E12 stands out on this target: a negatively charged residue at the edge of a greasy helix face, and in the starting design its neighbors from the binder are mostly greasy too. The target is a bacterial DUF1203 domain-containing protein (the sequence may be one domain of it), and the binder is a nanobody, which grips mainly through three variable loops, CDR1 to CDR3. The structures are computed, not measured, and so is every verdict on binding: each is a prediction resting on a modeled interface.

Target: MSRYRIAGLSPEPFATLGALDDASLRAHGMRRIVADSPNGYPCRISLADATPGDSVLLLTFEHHPCDGPYRSSGPIYVREGATAASYDDALPAFLRTRTLSLRAYDADGWMRGARVAAGAEADAALAELLDDPDTTEVHAHNARTGCFMCRIDRV

Starting binder: QVKLEESGGGLVQAGGSLRLSCAASEREARSYPMAWFRQAPGAEREFVAVILGKDGSTYYADSVKGRFTISRDNAKVTVYLQMNNLKREDTAVYFCAVLVISRRGSPNNIKMYWGQGTQVTVSS

The predicted pose of the binder on its target:
């Protein structure tokens, strides 16, 4: 029985953006970049780092689109051609190599709690946050940079 | 909320042509990119074409370049996909979509609103 699920972002909006030329992307504040390292370009669709040589899009994404004061956005990478990943009761590898800020929210988008944890040790912190019955989702952020990594939905 | 209604699908012979239409319920939709996607049985939904809001620039998947043309009417509330020289590989449910992108200073909230789809079947 799954307690939580982690899904990458839906790829179709980004496939649409990826069809644009570089000038059009820049006009919307976005960039196409060729990945130049194995660890610097975490894709939010595949929930994995891009491989050097991969084409990625850099854009501002509203990862918490609520009406309250916790509404927030920040930069993400997505790899062109990525397929959405899905995990049940397991953390994607790209989280395990990072220190995480875990932020728990209720159905109205208000924060219920937060933890900082090494990604390899994040299961216990996540379990504690999910023990609050009002928490409907938890967001994982890279603690160093503050960037959104993925949403963790209670099942 | 933007509602999208596709029409124009059907059965067509290989080498033939078909024109799909997509009507958007909101006039504000004309400011956003509008796209066509398709999904063959057992396959992932794939990008086909997009037309940008104000400047009308168009972009296509490699598999359809030169055969398909995306356009929109003068009021920019209906988007068309003209499909020429159709192949069996083009058989799919075709979905119209609008990509809502937040602008200026505010956080980008990329939302895709979808139509219900229209079946295109290319026979030999």
């Amino acid at each position: 029985m799954s307690r939580y699920r982690i899904a990458g972002l839906s790829p179709e909006p980004f496939a649409t953006l990826g069809a644009l030329d570089d000038a059009s992307l820049r006009a919307h504040g976005m960039r196409r970049i060729v990945a130049d390292s194995p660890n610097g370009y975490p894709c939010r669709i595949s929930l994995a780092d891009a491989t050097p040589g991969d084409s990625v899009l850099l854009l501002t994404f509203e990862h918490h689109p609520c009406d309250g004061p916790y509404r927030s956005s920040g930069p993400i990478y997505v790899r062109e051609g990525a397929t959405a990943a899905s995990y049940d009761d397991a953390l994607p590898a790209f989280l395990r190599t990072r220190t995480l800020s875990l932020r728990a929210y209720d159905a109205d988008g208000w924060m219920r709690g937060a933890r900082v944890a090494a990604g390899a040790e994040a299961d216990a912190a996540l379990a504690e946050l999910l023990d609050d019955p009002d928490t409907t989702e938890v967001h994982a952020h890279n603690a160093r940079t503050g960037c959104f990594m993925c949403r963790i939905d209670r099942v | 909320q933007v509602k999208l209604e596709e029409s124009g699908g059907g059965l067509v012979q290989a080498g033939g042509s078909l024109r799909l239409s997509c009507a958007a319920s909101e006039r504000e939709a004309r400011s956003y990119p509008m796209a066509w996607f398709r999904q063959a049985p057992g396959a992932e939904r794939e990008f086909v074409a997009v037309i940008l809001g104000k400047d009308g620039s168009t972009y296509y998947a490699d598999s359809v370049k030169g055969r398909f043309t995306i356009s929109r009417d003068n009021a920019k509330v209906t988007v068309y996909l003209q499909m020429n020289n159709l192949k069996r590989e083009d058989t799919a449910v075709y979905f119209c979509a609008v990509l809502v992108i937040s602008r200026r200073g505010s956080p980008n909230n990329i939302k895709m609103y979808w139509g219900q789809g229209t079946q295109v079947t290319v026979s030999s």

Residues are numbered sequentially along each chain, not by an antibody scheme. In the starting model, binder residues F37, M112 and W114 lie against target E12. V50 and L99 cover T16 further along the helix, and L52 and Y59 reach L20. In CDR3, N108 pairs with the target strand at T60 and E62. Each trial alters the baseline, the best design so far, and a change is kept only if the prediction improves.

**Trial 1: A35L and N109S**

Would A35L plus N109S hurt how this binder sticks to the target? Yes, it's predicted to hurt, and badly. In the baseline, A35 (CDR1) lightly touches target T16, and N109 (CDR3) lightly touches E62 and P65. With both changes, the model finds no pose it can trust, so the new contacts can't be read. Leucine is bulkier than alanine and may crowd the helix, but the pair can't be separated. The baseline stays.

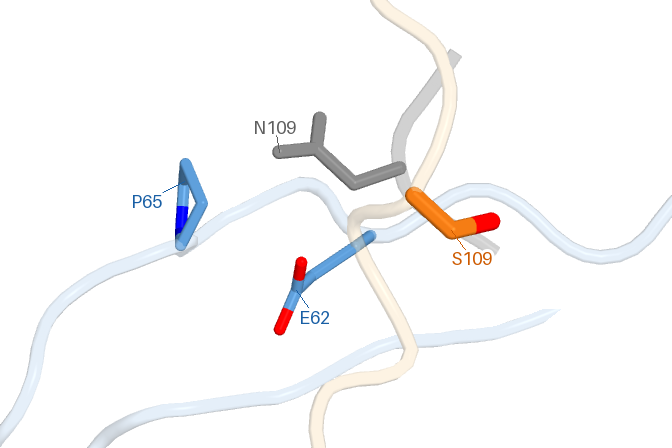
Binder N109S beside target E62 and P65, with the old side chain gray, the new one orange and the target blue, laid onto the earlier pose. Only one of the repeated predictions is pictured each time, with dashes for its possible hydrogen bonds; the text counts only contacts that most of the models share.

**Trial 2: M112W**

Would the M112->W variant outcompete the baseline? No, it would plausibly lose by a wide margin. M112, late in CDR3, rests on target E12 and P13. With tryptophan there, the modeled complex loses its reliable pose. A likely reason is size: methionine is slim and flexible, while tryptophan is broad and rigid. The baseline stays.

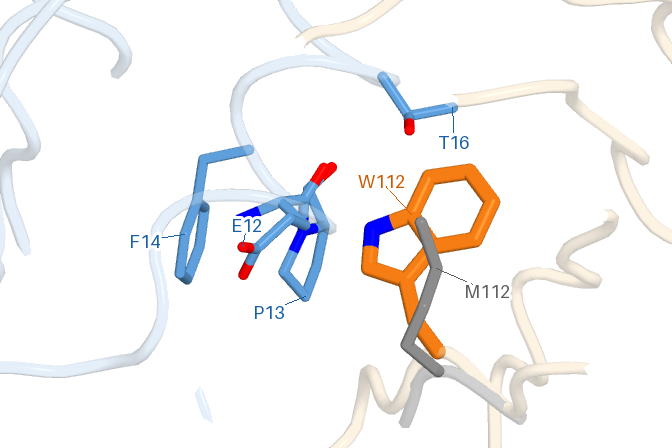
Binder M112W near target E12, P13, F14 and T16, laid onto the earlier pose.

**Trial 3: G53S and R103K**

With G53->S and R103->K, would the binder hold the target more firmly? No, about as firmly as before, by the model's estimate. Neither G53 (CDR2) nor R103 (CDR3) has a steady target contact, before or after, which probably explains the small effect. Elsewhere, binder R45 settles against E12 while Y59 loses its hydrogen bond to S24. Neither change is kept.

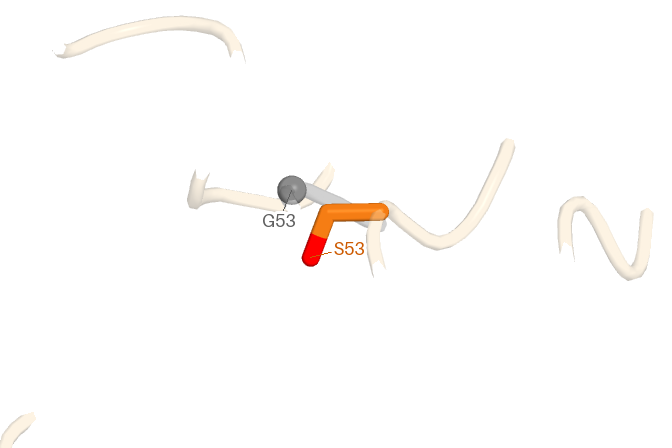
Binder G53S, with no target residue close enough to be drawn.

**Trial 4: N109K and M112K**

How is binding affected by N109->K together with M112->K? Negatively, and strongly, according to the prediction. Both CDR3 positions gain a positive charge, N109 near target E62 and M112 over E12 and P13. Acidic neighbors might seem to welcome lysine, yet no dependable pose survives. Perhaps M112's greasy contact matters more than the attraction, but the two changes come together. The baseline stays.

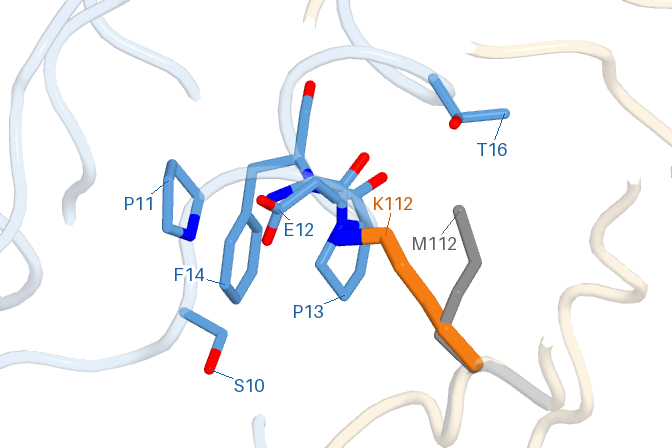
Binder M112K near target S10, P11, E12, P13, F14 and T16, laid onto the earlier pose.

**Trial 5: V50L**

Would V50->L hurt how this binder sticks to the target? Yes, it's predicted to hurt a great deal. V50, in CDR2, lies against T16 on the target helix. Leucine is just as greasy but longer, and the model can no longer place the binder with confidence. The extra length may be too much for a tight spot. The baseline stays.

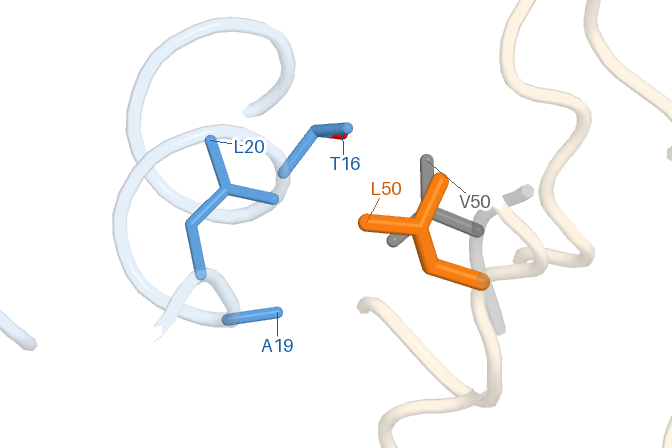
Binder V50L near target T16, A19 and L20.

**Trial 6: L99I and I101L**

Would the variant with L99->I and I101->L outcompete the baseline? No, it would plausibly lose heavily. In CDR3, L99 covers target P13, T16 and L17, while I101 grazes L17 and M30. The changes swap one greasy shape for another at both sites, and the trusted pose disappears. Greasiness is unchanged, so shape is the likelier cause, though which position matters more is unknown. The baseline stays.

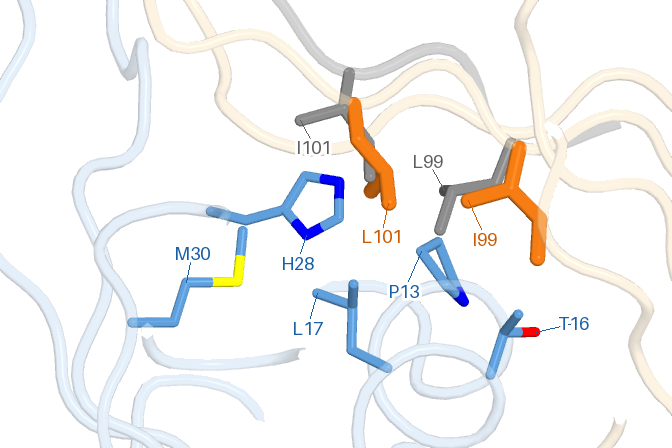
Binder L99I and I101L near target P13, T16, L17, H28 and M30, laid onto the earlier pose.

**Trial 7: Y59G**

With Y59->G, would the binder hold the target more firmly? No, about as firmly as before, the model suggests. That is surprising: Y59, in CDR2, covers A19, L20 and D21 and hydrogen-bonds to S24, while glycine has no side chain and only grazes A19. The contacts don't explain why so little changes. Tyrosine stays in the baseline.

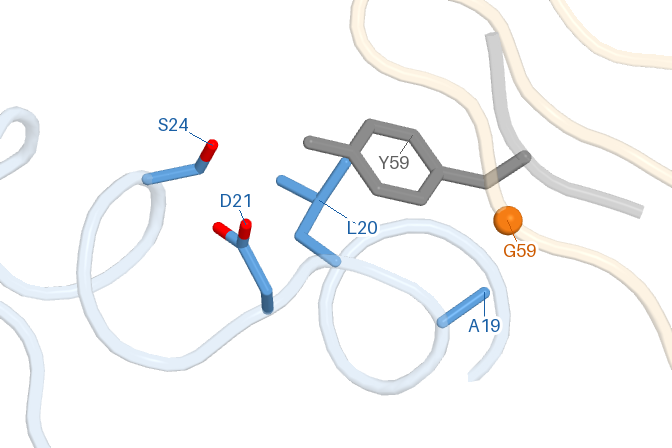
Binder Y59G near target A19, L20, D21 and S24.

**Trial 8: L52I and P107E**

How is binding affected by L52->I with P107->E? It isn't, really, as far as the model can tell. In CDR2, I52 still covers L20 and adds A19. In CDR3, P107 only grazes E62 and S73, whereas E107 lies against T60. Binder R104 gains a salt bridge to E62 but sits near the like-charged R71, and F47 loses its contacts with T16 and A19. Gains and losses may roughly cancel. Neither change is kept.

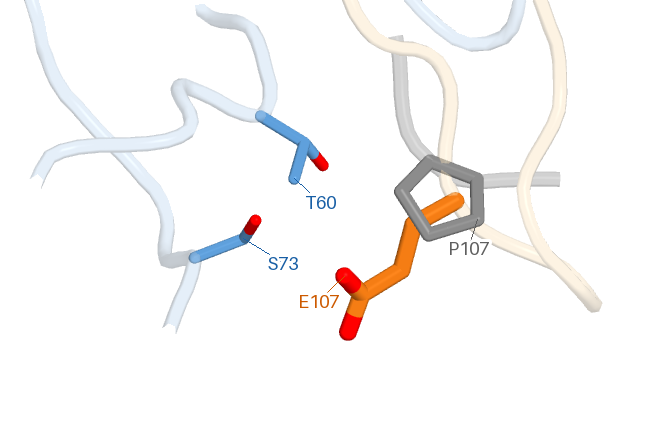
Binder P107E near target T60 and S73, with the old binder laid onto the new pose.

**Trial 9: N109D**

Would N109->D hurt how this binder sticks to the target? Yes, it's predicted to hurt severely. This CDR3 change stands alone, so the loss belongs to it. Asparagine is neutral beside target E62 and P65. Aspartate is similar in size but negative, and likely repelled by E62. No reliable pose remains, and the baseline stays.

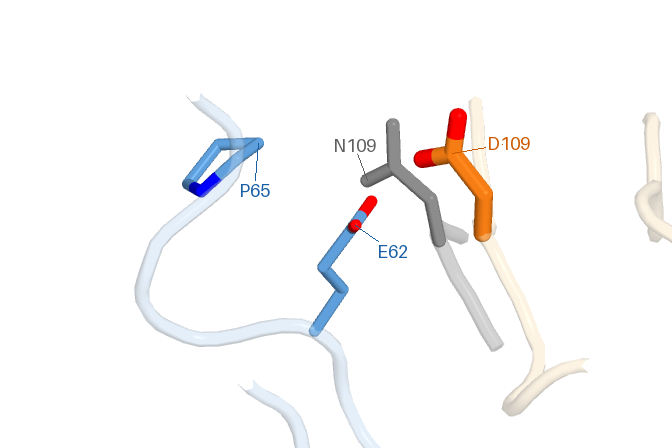
Binder N109D near target E62 and P65.

**Trial 10: P107A**

Would the P107->A variant outcompete the baseline? Yes, plausibly it would. A107 itself does little, grazing T60 and S73 much as proline grazed E62 and S73. The new contacts are made by its CDR3 neighbors: R103 hydrogen-bonds to the backbone of H28, and R104 forms a salt bridge with E62, though close to R71. Swapping rigid proline for alanine may let the loop adjust. The salt bridge can't be the whole story, since it also appears in trial 8 without a gain. P107A is carried forward.

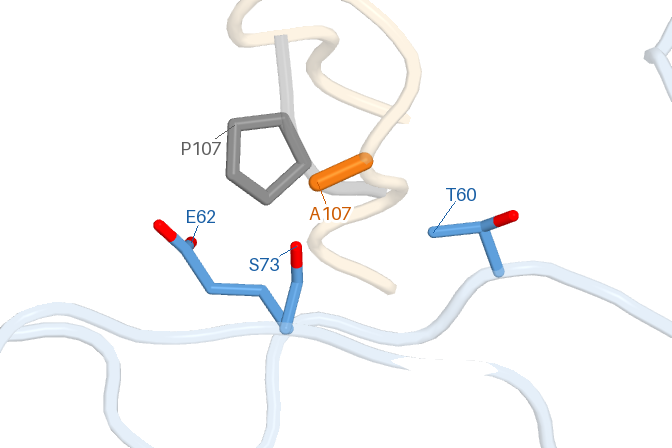
Binder P107A near target T60, E62 and S73.

**Trial 11: V50L and R104L**

With V50->L and R104->L, would the binder hold the target more firmly? No, less firmly, the model predicts. L50 still covers T16 and adds A19, but L104 has no steady target contact. Leucine carries no charge, so the salt bridge to E62 goes, as does the packing on R71. N108 also loses its backbone hydrogen bond with T60. The lost charge pair is a plausible cause, but V50->L did badly alone and may share the blame. The baseline stays.

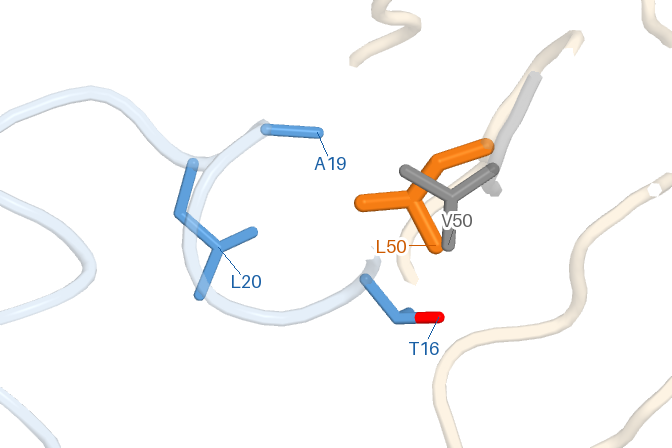
Binder V50L near target T16, A19 and L20.

**Trial 12: A35D and R104Q**

How is binding affected by A35->D with R104->Q? Negatively, by a large predicted margin. A35 is the small CDR1 residue near T16, and R104 the CDR3 partner of E62. Glutamine is polar but uncharged, so it can't replace the salt bridge. With no trustworthy pose, the damage can't be divided between the two. The baseline stays.

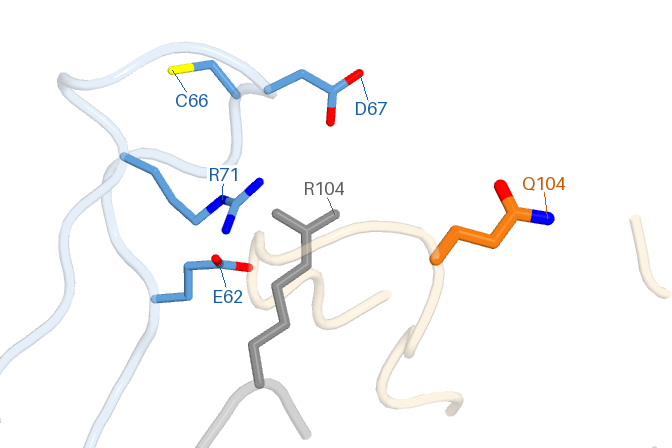
Binder R104Q near target E62, C66, D67 and R71, laid onto the earlier pose.

**Trial 13: S57K and N108L**

Would S57->K plus N108->L hurt how this binder sticks to the target? No, it should help, by the model's reckoning. K57, in CDR2, now grazes D21 and S24, where S57 touched nothing steadily. In CDR3, L108 gives up the asparagine side chain's hydrogen bond to the T60 backbone but covers greasy L59, and its own backbone still pairs with T60 and E62. Leucine's match with L59 may help, as may lysine's charge near D21, but the trial can't say which counts. Both are carried forward.

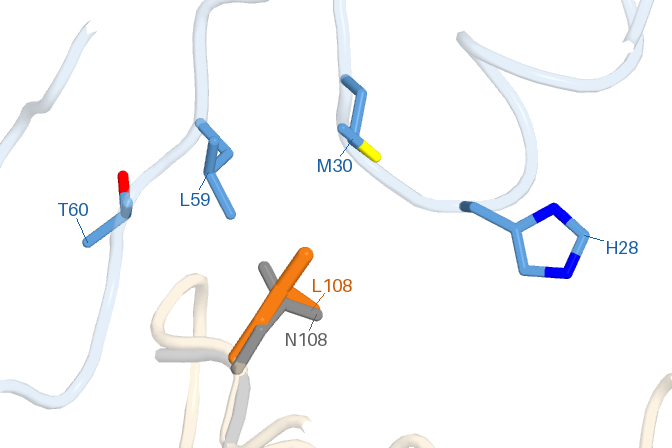
Binder N108L near target H28, M30, L59 and T60.

**Trial 14: P33D and R103K**

Would the variant with P33->D and R103->K outcompete the baseline? Yes, plausibly it would. In CDR1, P33 only grazes H28, while D33 hydrogen-bonds to it. In CDR3, K103 gives up arginine's hydrogen bonds to the backbones of A27 and H28 and merely grazes that loop. D33's new bond is the likelier source of the gain, but the two changes aren't tested apart. Both are carried forward.

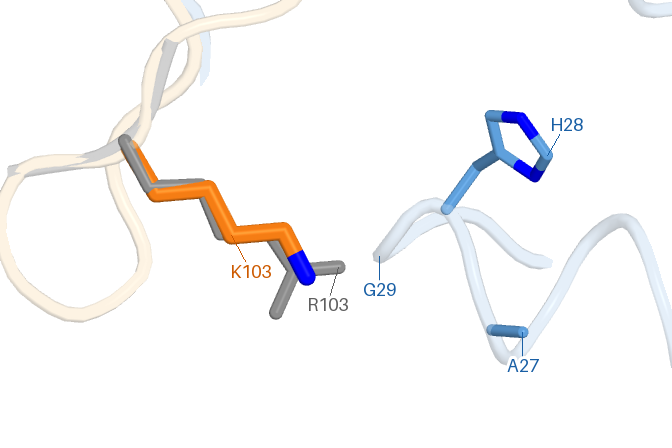
Binder R103K near target A27, H28 and G29.

**Trial 15: L52D and L99D**

With L52->D and L99->D, would the binder hold the target more firmly? No, far less firmly, the model predicts. L52 covers L20 and H28, and L99 covers P13, T16 and L17. Both aspartates only graze the helix side, probably because a charge is poorly suited to greasy surroundings. K57 gains a salt bridge with D21, but D33 loses its bond to H28. The two losses can't be separated, and the baseline stays.

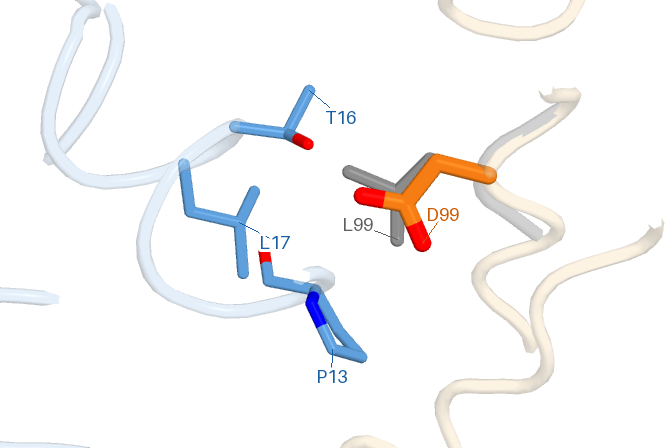
Binder L99D near target P13, T16 and L17.

**Trial 16: S106P**

How is binding affected by S106->P? It isn't, really, according to the prediction. S106 grazes target T60 from CDR3, and P106 does the same. With so light a contact before and after, a small effect is unsurprising. Serine stays in the baseline.

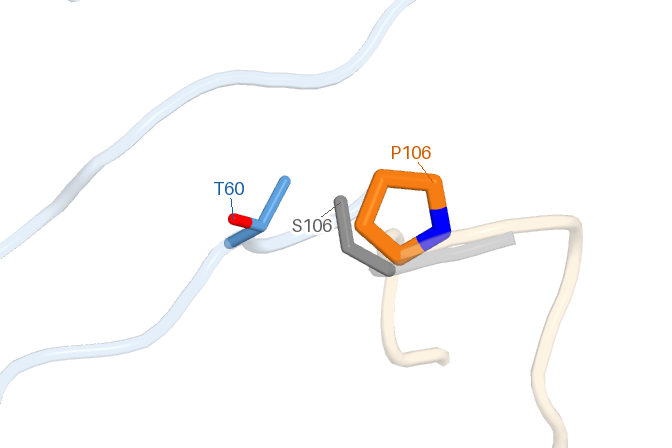
Binder S106P near target T60.

**Trial 17: A35R and N109M**

Would A35->R plus N109->M hurt how this binder sticks to the target? Yes, it's predicted to hurt badly. Arginine is far larger than the alanine that sits by T16, and methionine's side chain is a poor replacement for asparagine's hydrogen bond to E62. Either could be responsible, since no dependable pose remains to judge by. The baseline stays.

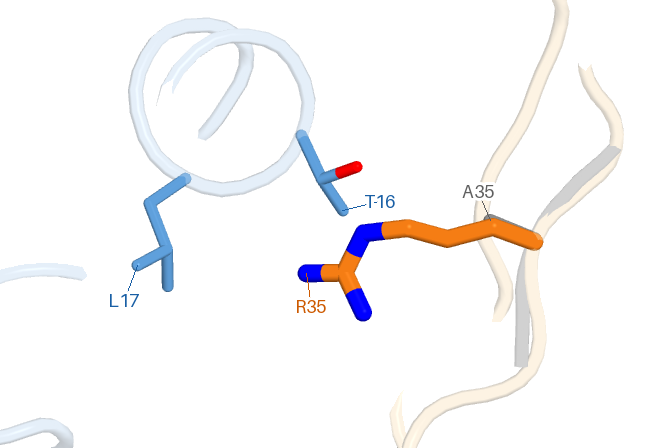
Binder A35R near target T16 and L17, laid onto the earlier pose.

**What this target wants**

The best design is therefore the baseline from trial 14, carrying P33D, S57K, R103K, P107A and N108L. It is predicted to bind far better than the starting design.

Final binder: QVKLEESGGGLVQAGGSLRLSCAASEREARSYDMAWFRQAPGAEREFVAVILGKDGKTYYADSVKGRFTISRDNAKVTVYLQMNNLKREDTAVYFCAVLVISKRGSALNIKMYWGQGTQVTVSS

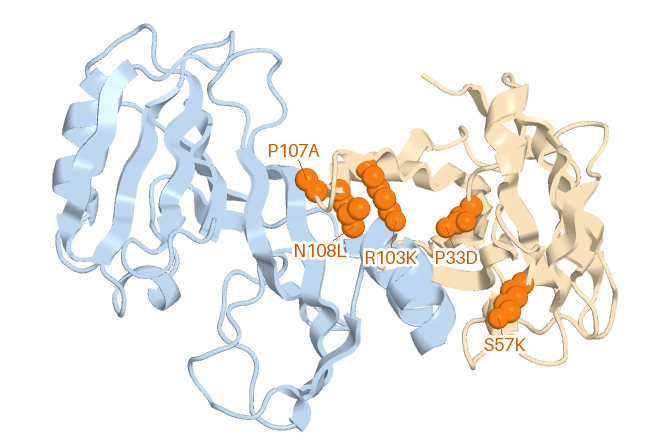
The whole final complex, with the target pale blue, the binder pale orange and the side chains that differ from the start as orange spheres.

What do the predictions favor? Along the target helix from E12 to L20, they favor greasy side chains of the right shape: V50 on T16, L99 on P13, T16 and L17, and M112 on E12 and P13. Valine at 50 looks better than leucine, and methionine at 112 better than tryptophan. Position 52 seems to accept leucine or isoleucine, while aspartate at 52 and 99 together fails. A35 is best left small, though every change there came with another.

Along the strand, the predictions favor a neutral asparagine at 109 beside E62, with aspartate the clearest thing to avoid. They also favor keeping R104 as E62's charge partner, though its losses always came with a second change. Leucine at 108 can cover L59 while its backbone still pairs with the strand.

At the edges, D33 toward H28 and K57 near D21 are promising but unproven alone. Alanine at 107 has the cleanest support, since it was tested by itself. Y59 makes many contacts, yet glycine cost little in an earlier baseline: a reminder that a long list of contacts doesn't prove a residue matters.